# Design review: a nanobody against a primase/polymerase domain

The starting design is a 115-residue nanobody (VHH), and how it sits on its target is uncertain, since the prediction finds no reliable placement for it. The target is a DNA primase/polymerase bifunctional N-terminal domain-containing protein, possibly just one domain of it. Nothing here is measured in a lab: both the structures and the effects of edits are computed.

Target sequence: MKSFPAALAERPRWVRRTAAKRPITTRWQPASSTDPATWTTYEAAKSSSAGAGLGFVLGDGIGCWDLDHCISDGVLAPWAREFIEGFGFPILVEVSQSGEGVHVFVEAPEGPGRVIRDGERCIEFYSTGRYIAVTGNKLKL

Starting design: QLQLVESGGGLVQAGGSMRLSCAASRNIADFAVGWHRQAPGKQRELVAKIEGETTKYADSVKGRFTISRDNTKNTVYLQMNSLKVEDTAVYYCAAQDTETYRLYWGQGTQVTVSS

The predicted pose of the binder on its target:
Amino acid sequence: MKSFPAALAERPRWVRRTAAKRPITTRWQPASSTDPATWTTYEAAKSSSAGAGLGFVLGDGIGCWDLDHCISDGVLAPWAREFIEGFGFPILVEVSQSGEGVHVFVEAPEGPGRVIRDGERCIEFYSTGRYIAVTGNKLKL
Amino acid sequence: QLQLVESGGGLVQAGGSMRLSCAASRNIADFAVGWHRQAPGKQRELVAKIEGETTKYADSVKGRFTISRDNTKNTVYLQMNSLKVEDTAVYYCAAQDTETYRLYWGQGTQVTVSS
């Protein structure tokens, strides 16, 4: 199993997730991106067999850009490369579960989410109130 | 539309200092701004940025480079101290609209550090 950077791993904001990307606890109960009582440590989540993988609950200075439909046939779209290289000092850049998107984890204050749909760009940003179904599959640029 | 024009590049000896300026064609107070560089044969890398009141630096320049902005002049600066030969690159100013996240680039200015 791939490891995660300390900035994520040391925060107790981890959940499991189903194959359908619903967040759950290590005991197969529903989890919530807004209820800390349903989150756990990285080690506890990693050790659990509940669901199909891990999730990270955004907040506490950790946000994530979700770049959708930006990898086709293993090739990263030029707009996404430019975006990732632009203003990120990323904590982690990973390929999404589908293999067609990218998650860019960054330091960011908690704030409102953003959605950008222009031309071929499909970009969302969240820094609270959401979780990311993580993969640990690091994107090579 | 936003235009960015860099100035201040040139030749400098190792150990020296240089200040780059980037003039914007309009108010960019609400933009994230930064400096990137591209050395021969390498990919462009982010060197420093300001977003809101937060500044961040690449590890390779921490303690030597300082990014700043003067919003009354729509200008972004990069003060480069203790320059090394490996700092030789074309330096690009960039600004990113915080609503659309559209990224605007300057044309670049060459910085050459000789030993």

Residues are numbered sequentially along each chain, without an antibody numbering scheme. Each trial edits the working design, meaning the best binder so far, and is compared with it.

## Trial 1: Q96->T

Q96->T, in the binder's CDR3 loop, is predicted to be helpful and enters the working design. The nanobody now takes a definite position, with T96 hydrogen-bonding to the backbone of target G86. Threonine holds its hydroxyl close to the main chain, which may suit a near approach to this helix better than the longer glutamine does.

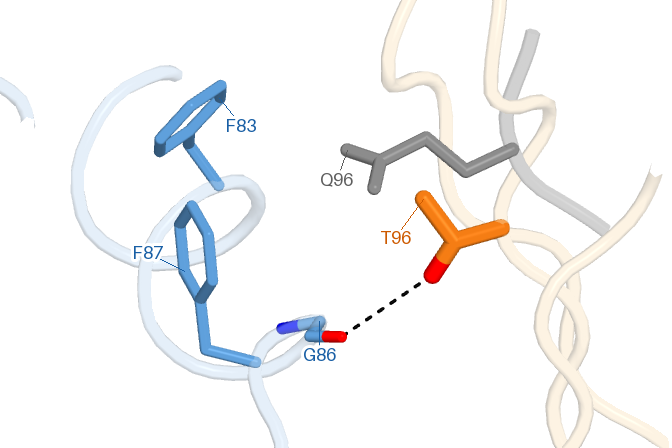
Q96->T, with the old side chain in gray, the new one in orange, and target F83, G86 and F87 in blue. Throughout, dashed lines are the polar contacts of just the one model drawn; some don't hold up in repeat predictions, and the text doesn't count them.

## Trial 2: E99->D and Y101->G

With E99->D and Y101->G in CDR3, the design is far less likely to bind, by the model, and neither edit is kept. E99 has no consistent partner, whereas Y101 rests against target W65, F83, R114 and I116, hydrogen-bonds to R114 and makes a backbone hydrogen bond to R121. The variant cannot be placed reliably. Losing the aromatic ring is the likelier cause, though the edits are not separated.

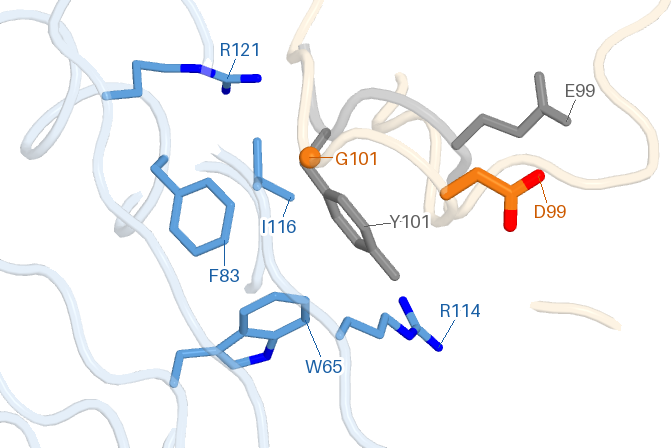
Y101->G and E99->D, shown with target W65, F83, R114, I116 and R121.

## Trial 3: V33->A and Y101->G

Pairing V33->A in CDR1 with Y101->G is predicted to be harmful, so the working design stands. Position 33 has no stable contact in either form, and G101 only grazes target F83, F87, I116 and R121. Binder K49 trades its packing on target G88 for a hydrogen bond to the F87 backbone. The uncovered hydrophobic patch probably matters more than that rearrangement.

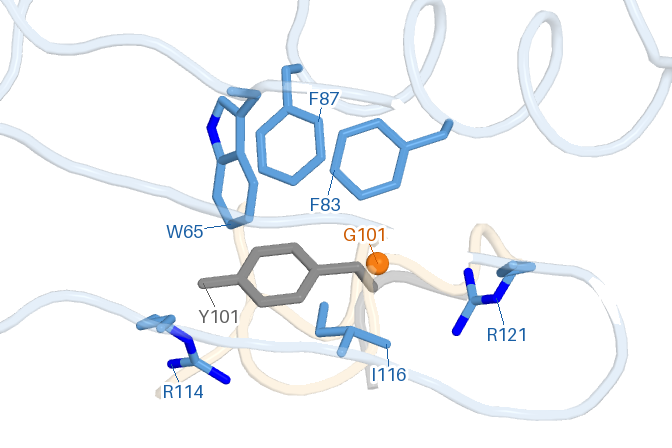
Y101->G among target W65, F83, F87 and I116.

## Trial 4: R102->W and L103->I

By the model, the CDR3 edits R102->W and L103->I make binding less likely, and both are dropped. Beforehand, R102 lies near the like charge of target R121, while L103 leans on target E82, E85 and G86. Afterward the binder has no dependable pose. Either tryptophan's bulk or isoleucine's branching near the backbone could be responsible.

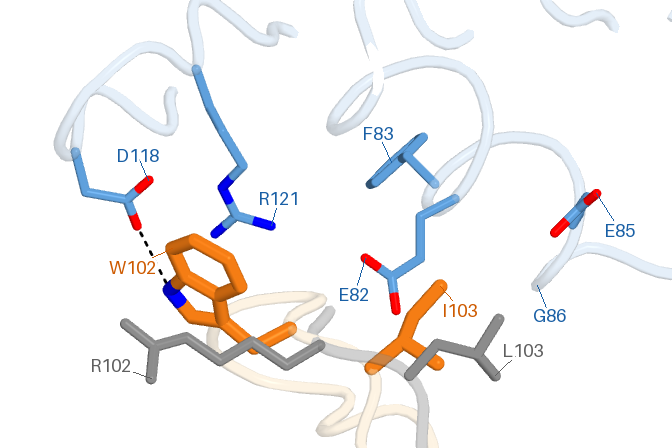
R102->W and L103->I, with target E82, E85, G86, D118 and R121.

## Trial 5: K56->Y and Y101->G

K56->Y in CDR2, combined with Y101->G, is predicted to be very harmful and is not kept. K56 lies against target F89 and forms a salt bridge with target E107, which a neutral tyrosine cannot reproduce. With the Y101 ring also gone, two separate anchors change at once, plausibly explaining why the placement becomes uncertain.

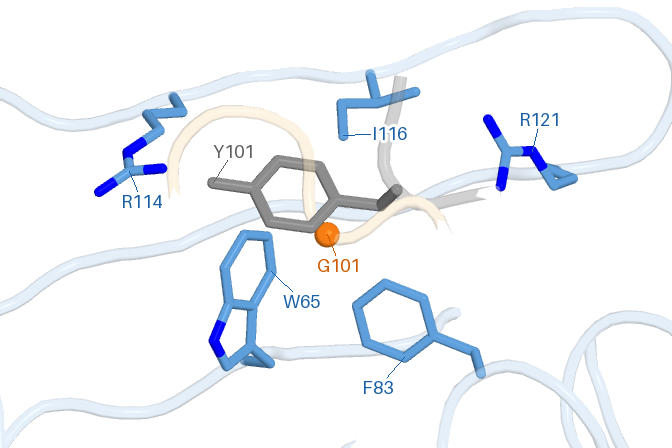
Y101->G beside target W65, F83, R114 and I116.

## Trial 6: K56->L and Y101->Q

The variant carrying K56->L and Y101->Q is less likely to bind, by the model, and is set aside. L56 still meets target F89 but has no charge for E107. Q101 keeps target W65, F83 and I116 and the backbone bond to R121, while losing R114. Binder K49, A58 and T96 also lose contacts. The missing salt bridge and a polar amide on a greasy surface may both contribute.

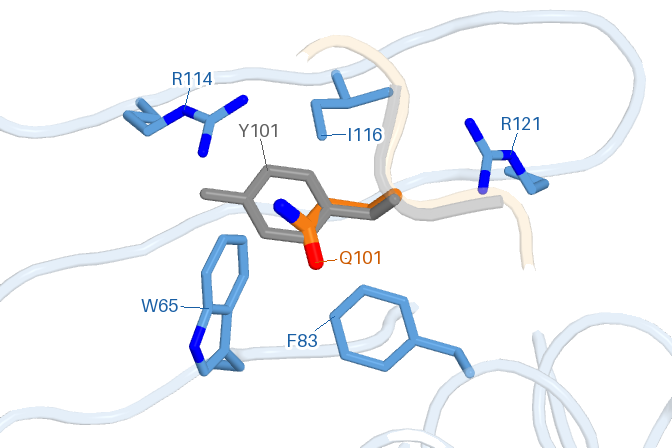
Y101->Q with target W65, F83, R114, I116 and R121.

## Trial 7: G52->D and Y101->G

Together, G52->D in CDR2 and Y101->G are predicted to be strongly harmful, leaving the working design unchanged. G52 has no regular contact to lose, so suspicion again falls on removing the Y101 ring. Aspartate could also strain a loop that relies on glycine's flexibility, but the variant offers no trustworthy pose to check.

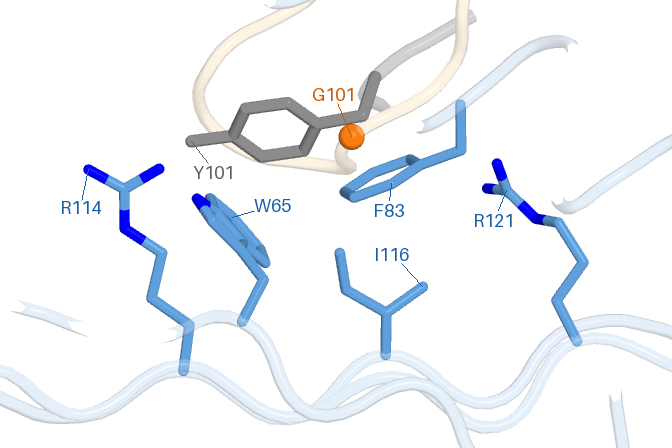
Y101->G and the target residues W65, F83, R114 and I116.

## Trial 8: Y101->M

Y101->M makes the design more likely to bind, by the model, and is carried forward. Methionine retains the packing on target W65, F83 and I116 and the backbone bond to R121, and adds target F87. The tyrosine's contacts with target R114 disappear, as does the hydrogen bond from binder T96. A flexible nonpolar chain seems to fit this patch well enough to outweigh those losses.

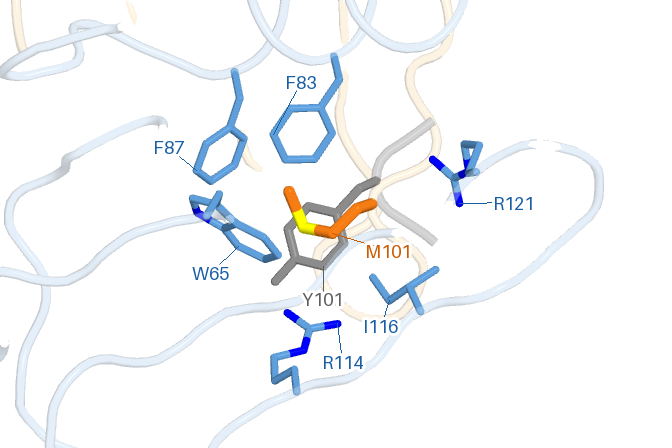
Y101->M amid target W65, F83, F87, R114 and I116.

## Trial 9: R102->G

On its own, R102->G is predicted to be very harmful, so arginine stays. In the current working design, R102 forms a salt bridge with target D118 despite sitting near target R121. Glycine loses the bridge and only brushes R121. The ion pair appears to be worth more than the nearby repulsion costs, although glycine may also loosen CDR3.

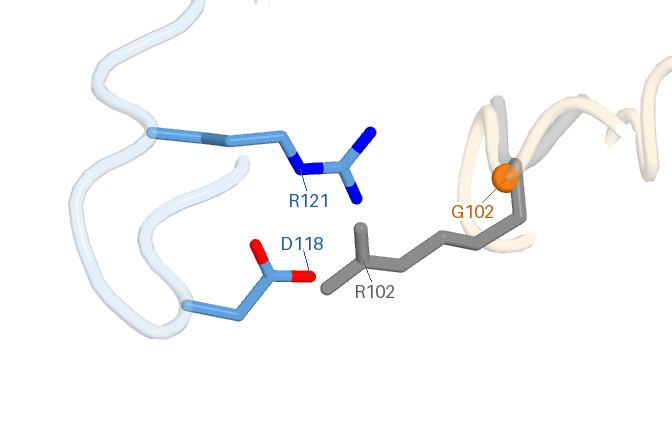
R102->G with target D118 and R121.

## Trial 10: E51->D and L103->Y

Binding is less likely, by the model, with E51->D in CDR2 and L103->Y, and the pair is discarded. Neither acid at position 51 engages the target consistently. Y103 keeps leucine's contacts with target E82 and G86 and adds F83, so the contacts alone do not explain the decline.

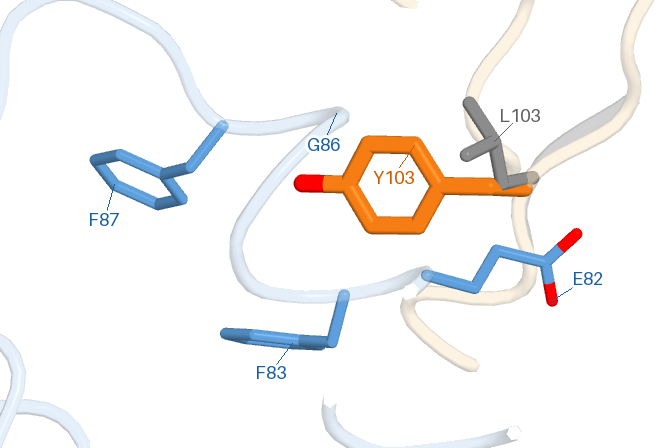
L103->Y alongside target E82, F83, G86 and F87.

## Trial 11: K49->N and Y57->W

The CDR2 edits K49->N and Y57->W are predicted to be very helpful, and both join the working design. N49 gives up lysine's hydrogen bond to the target F87 backbone, but lies against target F89 as well as G88. Position 57 only skims F89 with either ring. Elsewhere, binder T96 regains its bond to target G86, and binder L103 reaches target E85. The shorter asparagine may let the whole nanobody seat better, but neither edit can be credited alone.

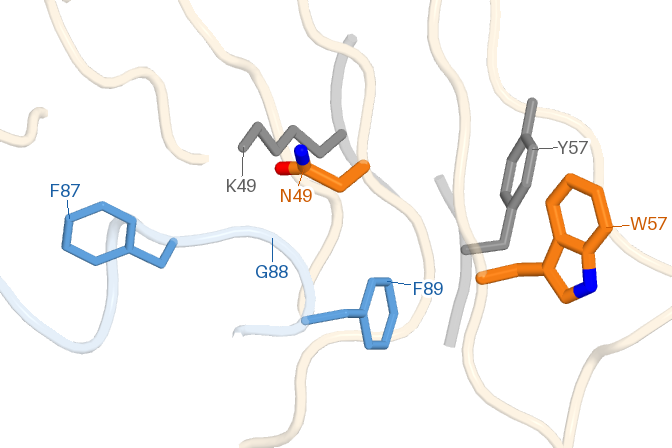
K49->N and Y57->W, with target F87, G88 and F89.

## Trial 12: T98->D and L103->H

T98->D and L103->H, both in CDR3, leave the design much less likely to bind, by the model, and are not adopted. T98 makes a backbone hydrogen bond to target R114, and L103 covers target E82, E85 and G86. The variant has no well-defined placement. Polar histidine may be a poor substitute on that helix, or the new charge at 98 may disturb the loop.

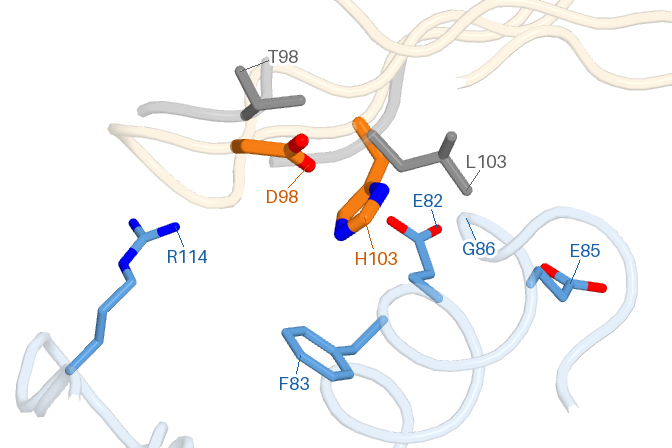
T98->D and L103->H laid onto the earlier design's pose, with target E82, E85, G86 and R114.

## Trial 13: N49->F and R102->D

N49->F with R102->D is predicted to be harmless but no real gain, so the working design holds. F49 contacts target F87 and G88 in place of G88 and F89. D102 exchanges the salt bridge to target D118 for one to target R121, and binder T96 loses its hydrogen bond. Position 102 may accept either charge because the target offers a partner for each, though opposing effects of the two edits could also cancel.

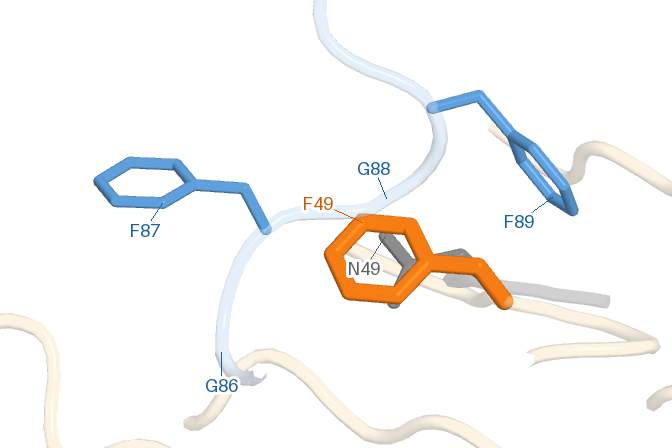
N49->F near target G86, F87, G88 and F89.

## Trial 14: K56->V

By the model, K56->V alone makes binding far less likely, and lysine is retained. Valine still touches target F89 but cannot pair with target E107. Binder N49 also comes away from target G88 and F89, and binder A58 from F89. This suggests that the salt bridge helps hold the surrounding CDR2 residues against the target loop.

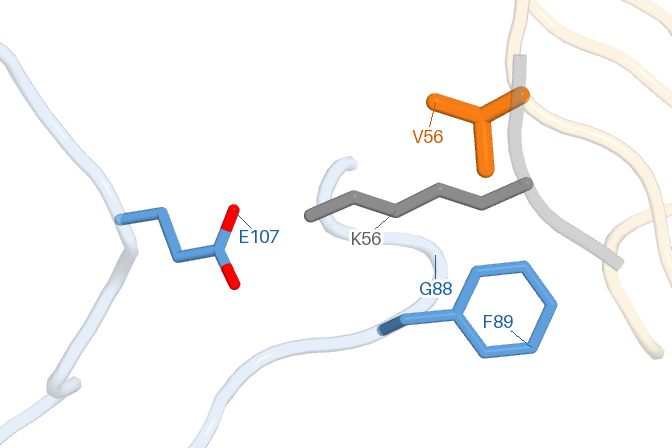
K56->V with target G88, F89 and E107.

## Trial 15: M101->G

The single edit M101->G is predicted to be severely harmful and is rejected. Methionine's packing against target W65, F83, F87 and I116 gives way to faint contact with F83, I116 and R121. Binder Q43 and E99 lose hydrogen bonds too. With no second edit involved, this is the clearest sign that the patch needs a side chain to fill it.

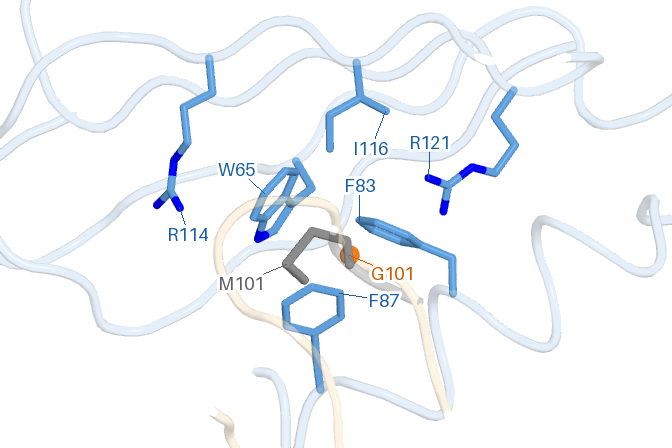
M101->G among target W65, F83, F87, I116 and R121.

## Trial 16: K56->R and L103->Y

A design with K56->R and L103->Y is much less likely to bind, by the model, and goes no further. R56 preserves both the packing on target F89 and the bridge to E107. Y103 leaves target E85 and G86 for F83, bonding to its backbone, while binder T96 loses its bond to G86. The larger ring may displace CDR3, although a cost from arginine cannot be excluded.

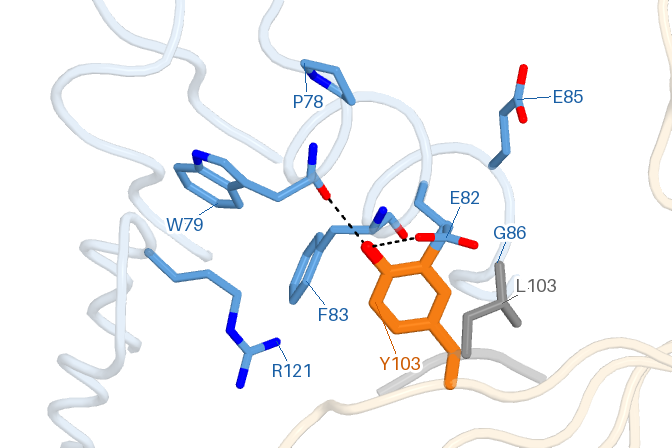
L103->Y with target E82, F83, E85 and G86.

## Trial 17: E99->G

E99->G is predicted to be harmless, with the design faring about the same, and the working design keeps glutamate. Both residues make the backbone hydrogen bond to target R114. That bond needs no side chain, which probably explains the tolerance.

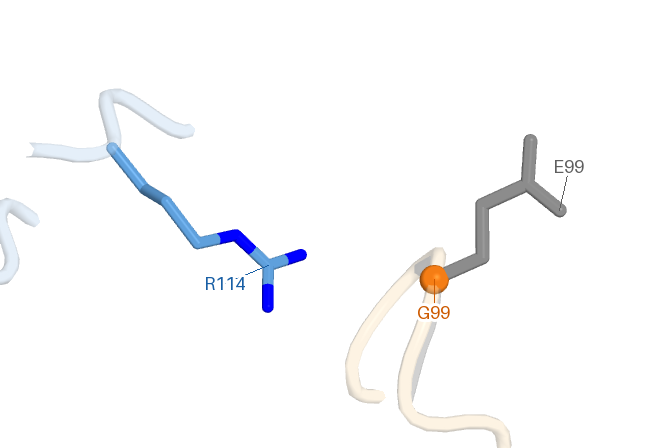
E99->G next to target R114.

## Trial 18: R102->K and L103->A

The combination of R102->K and L103->A is predicted to be highly harmful and is not kept. Although still positive, K102 loses the bridge to target D118 and scarcely meets R121. A103 retains only a light touch on target E82, losing E85 and G86. Both replacements may simply lack the reach, but their shares of the loss are unknown.

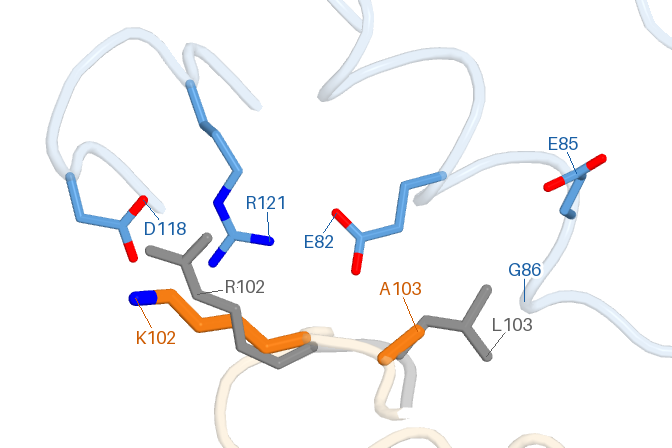
R102->K and L103->A, with target E82, E85, G86, D118 and R121.

## The best design

The top-ranked variant is that of trial 11, carrying K49->N, Y57->W, Q96->T and Y101->M. By the model, it is far more likely to bind than the starting design, and its interface is predicted with confidence.

Final design: QLQLVESGGGLVQAGGSMRLSCAASRNIADFAVGWHRQAPGKQRELVANIEGETTKWADSVKGRFTISRDNTKNTVYLQMNSLKVEDTAVYYCAATDTETMRLYWGQGTQVTVSS

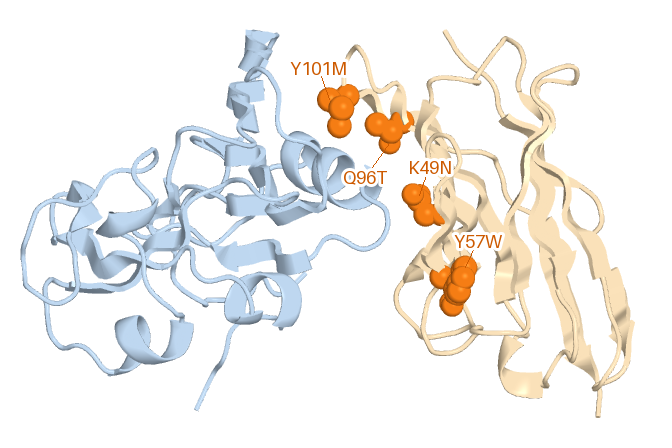
The whole final complex, with the target in pale blue, the binder in pale orange, and side chains that differ from the start as orange spheres.

## What this target wants from a binder

In CDR3, the predictions favor a substantial nonpolar side chain at 101 to cover target W65, F83, F87 and I116, with methionine ahead of tyrosine. Position 102 appears to need a salt bridge, from arginine to target D118 or possibly from aspartate to target R121. Along the target helix at E82 to G86, threonine is preferred to glutamine at binder position 96, and leucine fares best at 103, although its replacements all come with a second edit. Binder residues 98 to 101 make backbone hydrogen bonds to target R114 and R121, and the side chain at 99 seems dispensable.

In CDR2, the predictions favor lysine at 56, which both lies on target F89 and pairs with target E107, together with the combination of N49 and W57. Binder A58 and framework L46 add packing on the same target loop. Framework R44 and W105 meet target E85, and framework Q43 bonds to the backbone of target L141, but these supporting positions are untested.

The clearest things to avoid, by the model, are glycine at 101 or 102 and an uncharged residue at 56. Swaps that look conservative also deserve care, since keeping a charge at 102 does not ensure that it reaches its partner.